User: The target is a MaoC-like domain-containing protein from Alcaligenaceae, possibly just one domain of it: MRNTMTQRLEEVSMRVTQADIDIYAELTDDFNPLHVDPAFAATTPMGGTIAHGTLSVNLIWQSLARSLGAAALARIDLDIRFLKPLFAGGAITAGGQPDAAEPDRYEVWVKGADGATLIAGHARLAPITD

The starting binder is an antibody Fv: VH: QVQLQESGPGLVKPSETLSLTCTVSGFVSSDDQFHWVRQAPGKGLEWLGVIFYPGYKAYNTPFTSRLTISVDTSKNQFSLKLSSVTAADTAVYYCARSHNGRIDHWGQGTLVTVSS VL: EIVLTQSPDFQSVTPKEKVTITCRASQSVKKRLHWYQQKPDQSPKLLIKHRSTLLSGIPSRFSGSGSGTDFTLTINSLEAEDAATYYCQQNLRFPYTFGQGTKLEIK

This is the structural model for those sequences.
């Protein structure tokens, strides 16, 4: 077993339905038709509606909060890339692990049920300077 | 702030193609959608269609066979072509932007008259 | 296609009166109903988003309510500058549609 700085982050999982996406659209005031119009989304190359990217990013913050404590979040600088969309009805899991080369940084991710990486990046503890 | 400006001929002959360009200035994100809306003299607003990243389009049903909306990202422009026009297509044409699914910015509009 | 029907088409009003404009949708649009103001010879301007949320800079005398198929725009104490045509608009699904408009004139 590794110590606190070498342990994986606590995972956070969610199955995201169209109803969840519609509620999230109301919360964020983001009604882009790719999120909220299934009939339209079906006619695009996507083939179906997709979740807002920030819905999935929130799971990374929850994983960090559970693992490091809420107070640590104020010092975290998150740098991530969106790699694949999350389709309505899909399940995701957020997690992370310490970066072997960088002691103040976690590798973080959001993965789908099939193991595909949807979001990847790093969380770094930033100094409180101001 | 996003600003939109319509340009194009004000007079078009029946059976020809109406062609308009909208020039977009200010901050634009890939989450923005760009619309054409028209208003016949003394009449209400009529939504024509939309284009948004990476080239997705939707057209109002009566116009699906005559309307083309396209974008030129190198010039920050999008355009409307409406073929086979008649006097019924005489209107003020607006370009507009939506962000997060709502139309929130409008051009000043340009009158296009279809007449012999 | 979702049809929006406004009432009345036209109303002549006295300043300081309360004015109510209705919009009925042919099927539920949930909360995705918006109100626009168009003054003579001007472009439309978004007043109210999501049935009831006032845009920044819009006077508090304007309010919106409703859900589903029945929506209301209210002007609690009309001012002369409110003479305009008002449109409801839905963005639940394409094609986006507008109501036919309600023209308010000052007596």
């Amino acid at each position: 077993m590794r110590n606190t700085m070498t342990q994986r982050l606590e995972e956070v999982s969610m199955r995201v339905t169209q109803a969840d996406i519609d509620i999230y659209a109301e919360l964020t005031d983001d009604f882009n038709p790719l999120h909220v119009d299934p009939a339209f989304a079906a006619t695009t190359p996507m083939g179906g509606t997709i979740a807002h990217g920030t819905l999935s990013v929130n799971l990374i913050w929850q994983s960090l909060a559970r693992s490091l404590g809420a107070a640590a979040l104020a010092r975290i600088d998150l740098d991530i890339r969106f790699l694949k969309p999350l389709f309505a009805g899909g399940a995701i899991t957020a997690g992370g692990q310490p970066d072997a080369a960088e002691p103040d940084r976690y590798e973080v991710w959001v993965k789908g049920a099939d193991g595909a990486t949807l979001i990847a990046g790093h969380a770094r503890l930033a100094p409180i300077t101001d | 702030q996003v600003q939109l400006q319509e340009s194009g001929p004000g007079l078009v002959k029946p059976s020809e193609t109406l062609s308009l360009t909208c020039t977009v200035s200010g901050f634009v994100s890939s989450d923005d959608q760009f619309h054409w809306v028209r208003q016949a003299p003394g009449k209400g607003l009529e939504w024509l269609g939309v284009i948004f990243y990476p080239g997705y389009k939707a057209y109002n049903t009566p116009f699906t066979s005559r309307l083309t909306i396209s974008v030129d990202t190198s010039k920050n422009q999008f355009s409307l072509k409406l073929s086979s026009v008649t006097a019924a297509d005489t209107a003020v044409y607006y370009c507009a932007r939506s962000h997060n699914g709502r139309i929130d910015h409008w051009g000043q509009g340009t009158l296009v008259t279809v007449s012999s | 296609e979702i049809v929006l029907t406004q009432s009345p088409d036209f109303q002549s009003v006295t300043p300081k009166e309360k004015v109510t404009i209705t919009c009925r949708a042919s099927q539920s649009v949930k909360k995705r109903l918006h109100w626009y103001q168009q003054k003579p010879d001007q472009s439309p301007k978004l007043l109210i988003k999501h049935r009831s949320t006032l845009l920044s800079g819009i006077p508090s005398r304007f309010s919106g309510s409703g859900s589903g198929t029945d929506f209301t725009l209210t002007i609690n104490s009309l001012e002369a500058e409110d003479a305009a045509t008002y449109y409801c608009q839905q963005n639940l699904r394409f094609p986006y549609t507008f109501g036919q408009g309600t023209k308010l004139e000052i007596k």

Where do they meet?

Expert: Nothing here is measured; the structures and all effects on binding are a model's predictions. Residues are numbered sequentially along each chain, not by an antibody scheme.

The site combines an acidic target loop, running through Asp29, Asp30, Phe31 and Asn32, with a largely nonpolar patch formed by Pro33, Leu34, Phe40, Thr44 and Pro45.

At the loop, heavy Arg102 and light Lys49 form salt bridges with target Asp29, and light His50 hydrogen bonds to it. Heavy Asn100 bonds to the loop's backbone, while light Arg32 and His50 rest against target Phe31. Heavy Phe52, Tyr56 and Ala58 cover the patch, together with light Phe94. This design is the first template, meaning the best so far, against which a candidate is judged.

User: Choose one label for heavy p.Tyr56Asn with heavy p.Gly101Arg: beneficial, detrimental, or neutral.

Expert: Detrimental, by prediction, so the template stays. Heavy Tyr56, in CDR-H2, lies against target Leu34, Thr44 and Pro45, while heavy Gly101, in CDR-H3, only grazes target Phe31 and Asn32. Neither replacement can be placed reliably. Asparagine may be too small and polar to cover the patch, and arginine may crowd the loop, but the two effects cannot be separated.

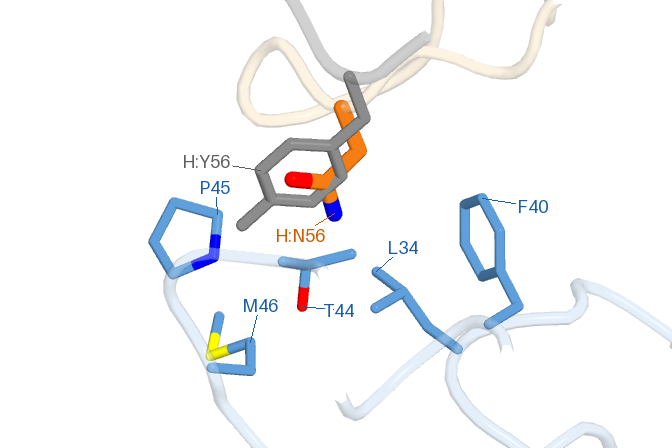
Heavy p.Tyr56Asn, with the old side chain in gray, the new one in orange, and target Leu34, Phe40, Thr44, Pro45 and Met46 in blue. Throughout, dashed lines are the polar contacts of just the one model drawn; some don't hold up in repeat predictions, and the text doesn't count them.

User: Does heavy p.Arg102Leu confer improved recognition of the target?

Expert: No; predicted recognition is about the same, and the template is kept. This CDR-H3 position gives up its salt bridge with target Asp29, and leucine finds no lasting contact. Heavy Asn100 also loses its hold on Asp29, but gains a backbone hydrogen bond with target Asn32. Meanwhile, light Arg93 picks up a salt bridge with target Asp37 and a hydrogen bond to the backbone of target Val36. These gains may offset the losses.

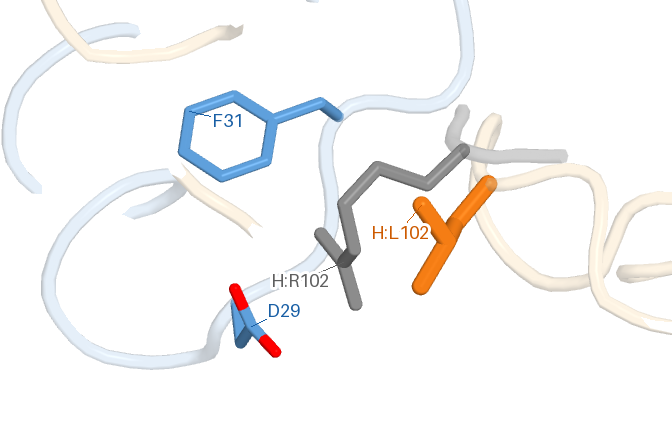
Heavy p.Arg102Leu, shown with target Asp29 and Phe31.

User: Comment on whether light p.Arg32Lys favours or disfavours binding to the target.

Expert: It disfavours binding in the model and is not adopted. Light Arg32, in CDR-L1, rests against target Phe31, whereas the lysine candidate has no dependable geometry. Both side chains are positive, so charge alone seems insufficient. Arginine's flat guanidinium group may suit the aromatic ring better than lysine's compact amine.

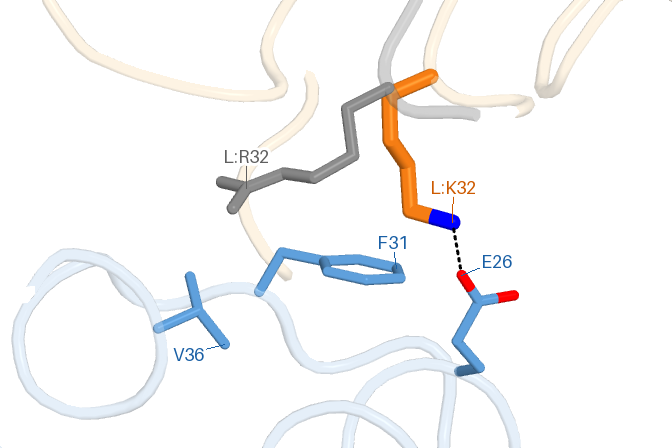
Light p.Arg32Lys, shown with target Glu26, Phe31 and Val36.

User: What happens to binding if we go with light p.Phe94Leu?

Expert: Nothing really; predicted binding is roughly unchanged, so phenylalanine stays. At this CDR-L3 position, leucine preserves both the packing against target Pro33 and Phe40 and the backbone hydrogen bond to target Asp37. Light Arg93 adds a bond to the backbone of target Val36, with no evident benefit. A nonpolar side chain without a ring appears to be enough.

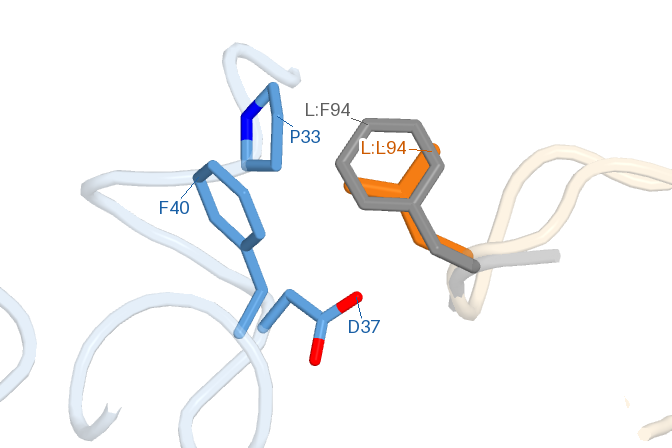
Light p.Phe94Leu, shown with target Pro33, Asp37 and Phe40.

User: In the computational model, does light p.Arg32His tighten or loosen the complex with the target?

Expert: It loosens the modelled complex, and the template keeps arginine. It is unclear whether histidine retains the contact with target Phe31, since its placement is uncertain. Histidine is flat, but shorter and mostly uncharged. Taken with the lysine result, this suggests that the position benefits from arginine's combination of reach, flatness and charge.

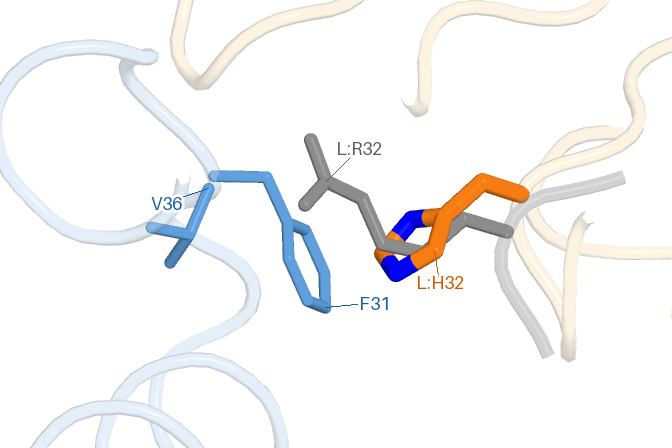
Light p.Arg32His, shown with target Phe31 and Val36.

User: Which label fits light p.Phe94Glu: beneficial, detrimental, or neutral?

Expert: Detrimental, the model predicts, so the swap is dropped. Phenylalanine sits against target Pro33 and Phe40, and no trustworthy arrangement emerges for glutamate. A carboxylate would probably be costly to bury there, and it may be repelled by target Asp37. Because leucine is tolerated, the trouble is more likely the charge than the missing ring.

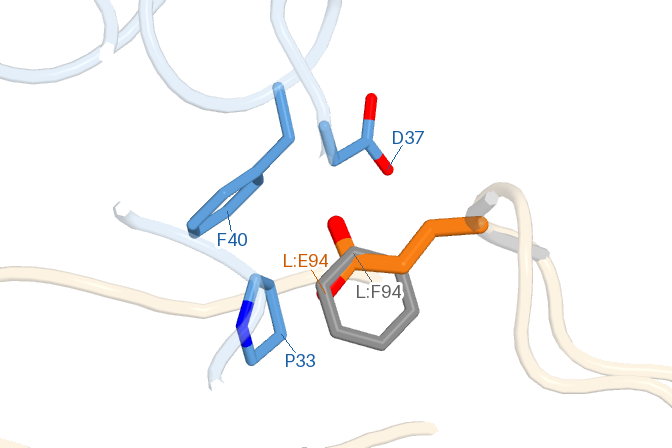
Light p.Phe94Glu, laid onto the template's pose, with target Pro33, Asp37 and Phe40.

User: Does heavy p.Asp31Asn improve recognition of the target?

Expert: Yes, predicted recognition improves, and this candidate becomes the template. In CDR-H1, the aspartate only brushes target Asn32. Asparagine packs against that residue and hydrogen bonds to both it and target Asp30. The size hardly changes, so the likely explanation is chemical: a negative group near an acidic loop gives way to a neutral amide that can donate hydrogen bonds.

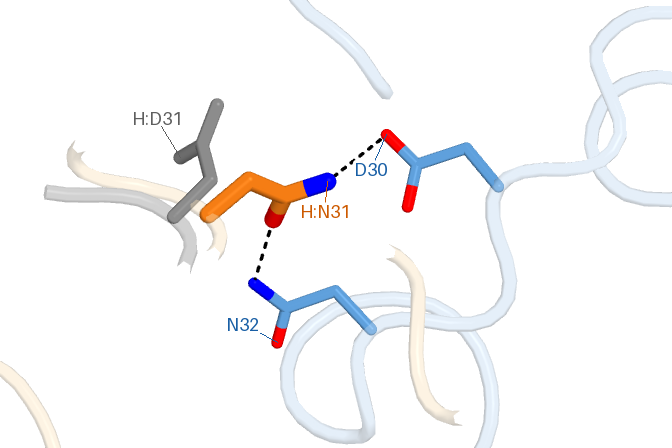
Heavy p.Asp31Asn, shown with target Asp30 and Asn32.

User: Comment on whether heavy p.Lys57Thr together with light p.Val29Ile favours or disfavours binding.

Expert: The pair favours binding in the prediction, and both swaps join heavy Asn31 in the template. Heavy position 57, in CDR-H2, just skims target Phe40 before and after. Light position 29, in CDR-L1, has no persistent target contact in either form.

The contacts change elsewhere. Heavy Arg102 gains a hydrogen bond to the backbone of target Asp29, light His50 gains one to target Glu26, and heavy Tyr56 comes off target Leu34. An indirect adjustment of the binding loops is plausible, but neither swap can be credited alone.

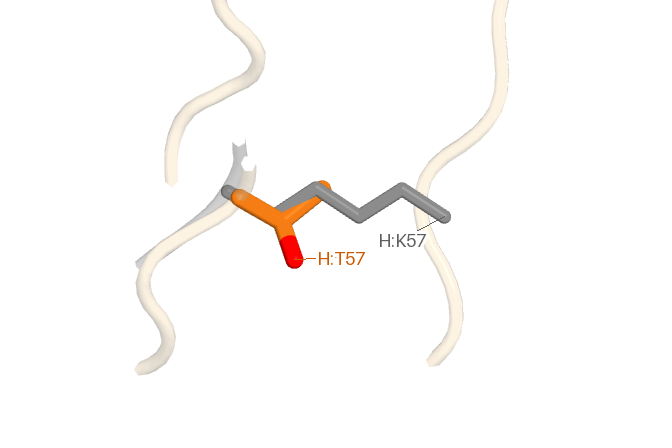
Heavy p.Lys57Thr, with no target residue near enough to be drawn.

User: What happens to binding with heavy p.Asn100Asp?

Expert: Predicted binding gets far weaker, and the template stands. From CDR-H3, heavy Asn100 hydrogen bonds to the backbone of target Asp29, packs against target Asp30 and pairs backbone to backbone with target Phe31. The aspartate candidate cannot be positioned with confidence. Its side chain would be unable to donate a hydrogen bond and would bring negative charge beside two target aspartates, which probably explains the large loss. Chemically, this reverses the swap at heavy position 31.

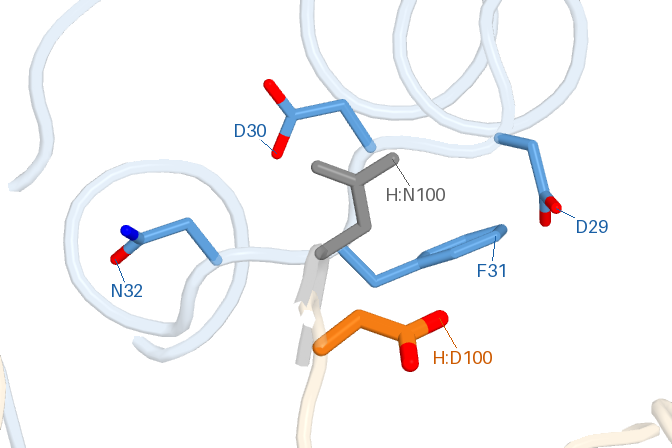
Heavy p.Asn100Asp, shown with target Asp29, Asp30, Phe31 and Asn32.

User: In the model, does heavy p.Arg102Ser tighten or loosen the complex?

Expert: It loosens the computed complex, so arginine remains. The salt bridge to target Asp29 and the hydrogen bond to its backbone both disappear, and serine makes no stable contact. Light His50 loses its bond to target Glu26, heavy Asn31 its packing against target Asn32, and heavy Phe52 its packing against target Leu34. Heavy Tyr56 does gain contact with target Leu34 and Phe40.

Leucine also removes the salt bridge yet comes out neutral, so that loss is unlikely to be the whole explanation. The leucine candidate gains polar contacts elsewhere that this one lacks, and it starts from an earlier template.

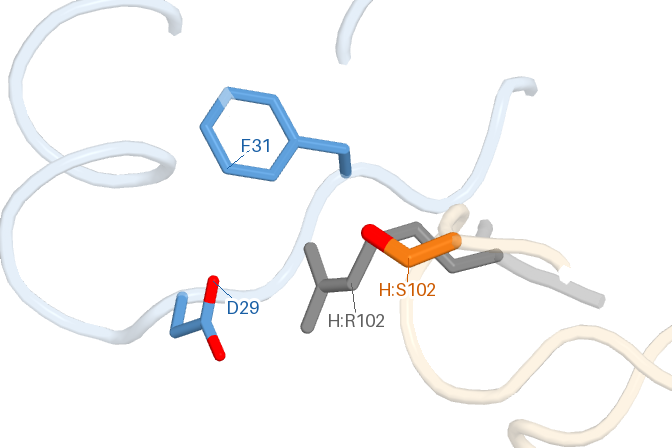
Heavy p.Arg102Ser, shown with target Asp29 and Phe31.

User: Choose one label for light p.Leu92Lys: beneficial, detrimental, or neutral.

Expert: Neutral, as modelled, and it is not carried forward. Leucine and lysine alike make only glancing contact with target Asp37 from this CDR-L3 position. No salt bridge appears, so a positive charge near an acidic residue does not automatically help.

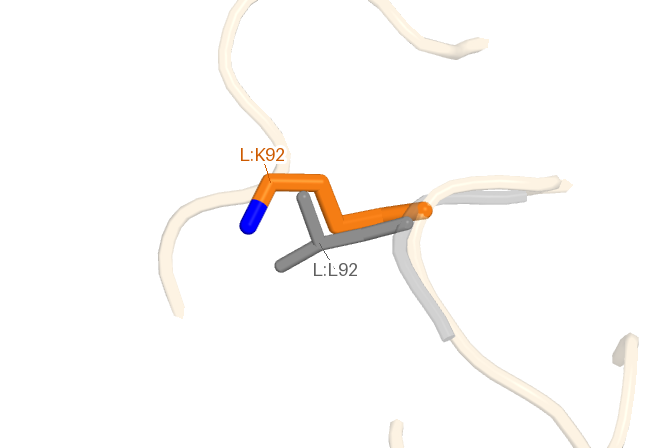
Light p.Leu92Lys, with no target residue within drawing range.

User: Does heavy p.Pro54Glu confer improved recognition?

Expert: Yes, recognition is predicted to improve, making this candidate the template. The CDR-H2 proline has no consistent target contact, and glutamate only just reaches target Leu34. Heavy Tyr56 regains its packing against Leu34, while heavy Arg102 loses its bond to the backbone of target Asp29. Removing proline's backbone constraint may let CDR-H2 settle better, but the contacts do not clearly explain the gain.

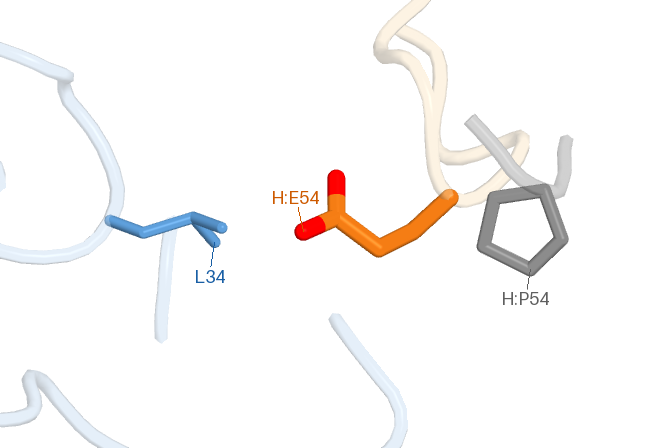
Heavy p.Pro54Glu, shown with target Leu34.

User: Does heavy p.Asn31Thr combined with light p.Arg93Lys favour or disfavour binding?

Expert: It is expected to disfavour binding, so neither swap is kept. Threonine loses heavy Asn31's hydrogen bonds to target Asp30 and Asn32, retaining only a faint contact with the latter. Light position 93, in CDR-L3, stays at the fringe of target Asp37 with either side chain. The lost bonds offer a plausible cause, though this candidate does not isolate either swap.

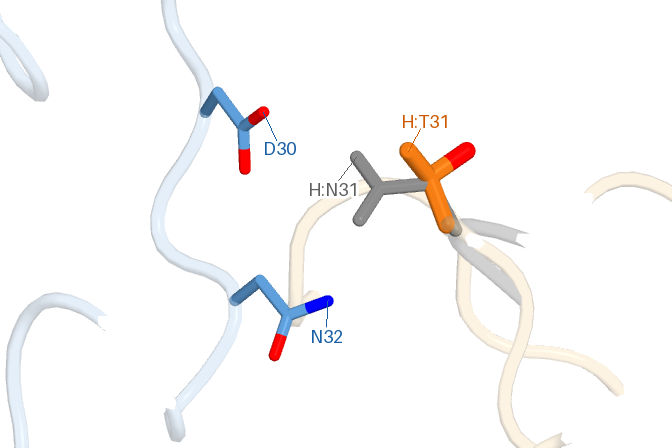
Heavy p.Asn31Thr, shown with target Asp30 and Asn32.

User: What happens if we go with light p.Phe94Leu on the current template?

Expert: Very little; computed binding is again about the same, and the template is unchanged. Leucine still lies against target Pro33 and Phe40, and the backbone bond to target Asp37 persists. Heavy Asn31 loses its packing against target Asn32 at no clear cost. The tolerance for leucine thus holds in both backgrounds.

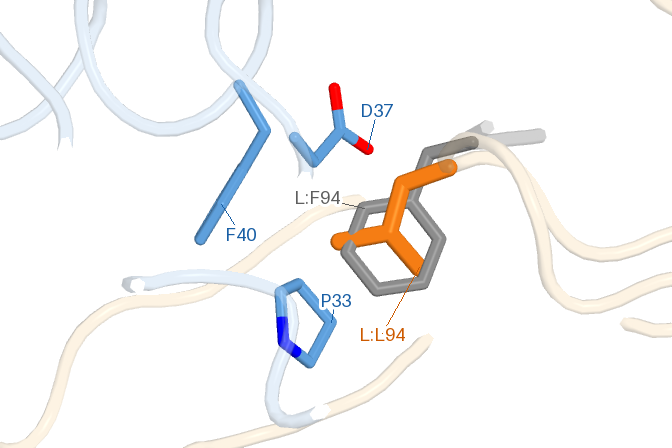
Light p.Phe94Leu, shown with target Pro33, Asp37 and Phe40.

User: Which design comes out best overall?

Expert: The one carrying heavy p.Asp31Asn, p.Pro54Glu and p.Lys57Thr, plus light p.Val29Ile. Its predicted binding is far better than the starting design's, with moderate confidence in the modelled interface.

Its sequence is: VH: QVQLQESGPGLVKPSETLSLTCTVSGFVSSNDQFHWVRQAPGKGLEWLGVIFYEGYTAYNTPFTSRLTISVDTSKNQFSLKLSSVTAADTAVYYCARSHNGRIDHWGQGTLVTVSS VL: EIVLTQSPDFQSVTPKEKVTITCRASQSIKKRLHWYQQKPDQSPKLLIKHRSTLLSGIPSRFSGSGSGTDFTLTINSLEAEDAATYYCQQNLRFPYTFGQGTKLEIK

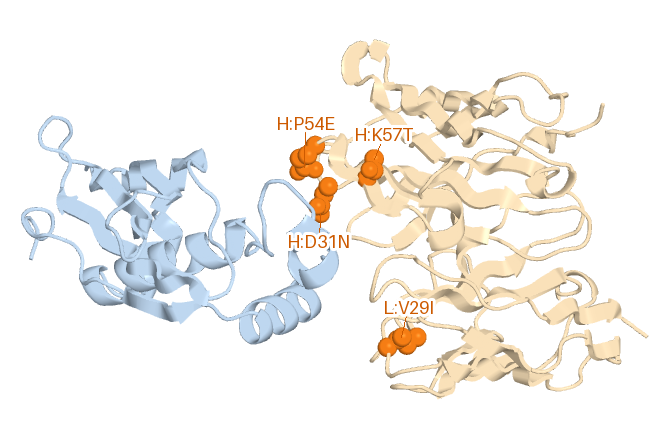
The whole final complex, with the target in pale blue, the binder in pale orange, and side chains that differ from the start as orange spheres.

User: What does this target want from a binder?

Expert: At the acidic loop, the predictions favour hydrogen-bond donors, with asparagine at heavy 31 and especially at heavy 100. Heavy Arg102 and light Lys49 supply positive partners for target Asp29, although leucine is tolerated at heavy 102 in the starting design. Target Phe31 is met by light His50, which also bonds to target Glu26, and by light Arg32.

On the nonpolar patch, the best design retains heavy Phe52, Tyr56 and Ala58, none of them tested alone. Light 94 appears to need a hydrophobic side chain, either phenylalanine or leucine. At the margins, the predictions favour heavy Glu54 and the pairing of heavy Thr57 with light Ile29, perhaps for indirect reasons.

They disfavour aspartate at heavy 31 or 100, glutamate at light 94, lysine or histidine at light 32, and serine at heavy 102. The penalty for negative charge appears to be local, arising where it faces the acidic loop or replaces nonpolar packing.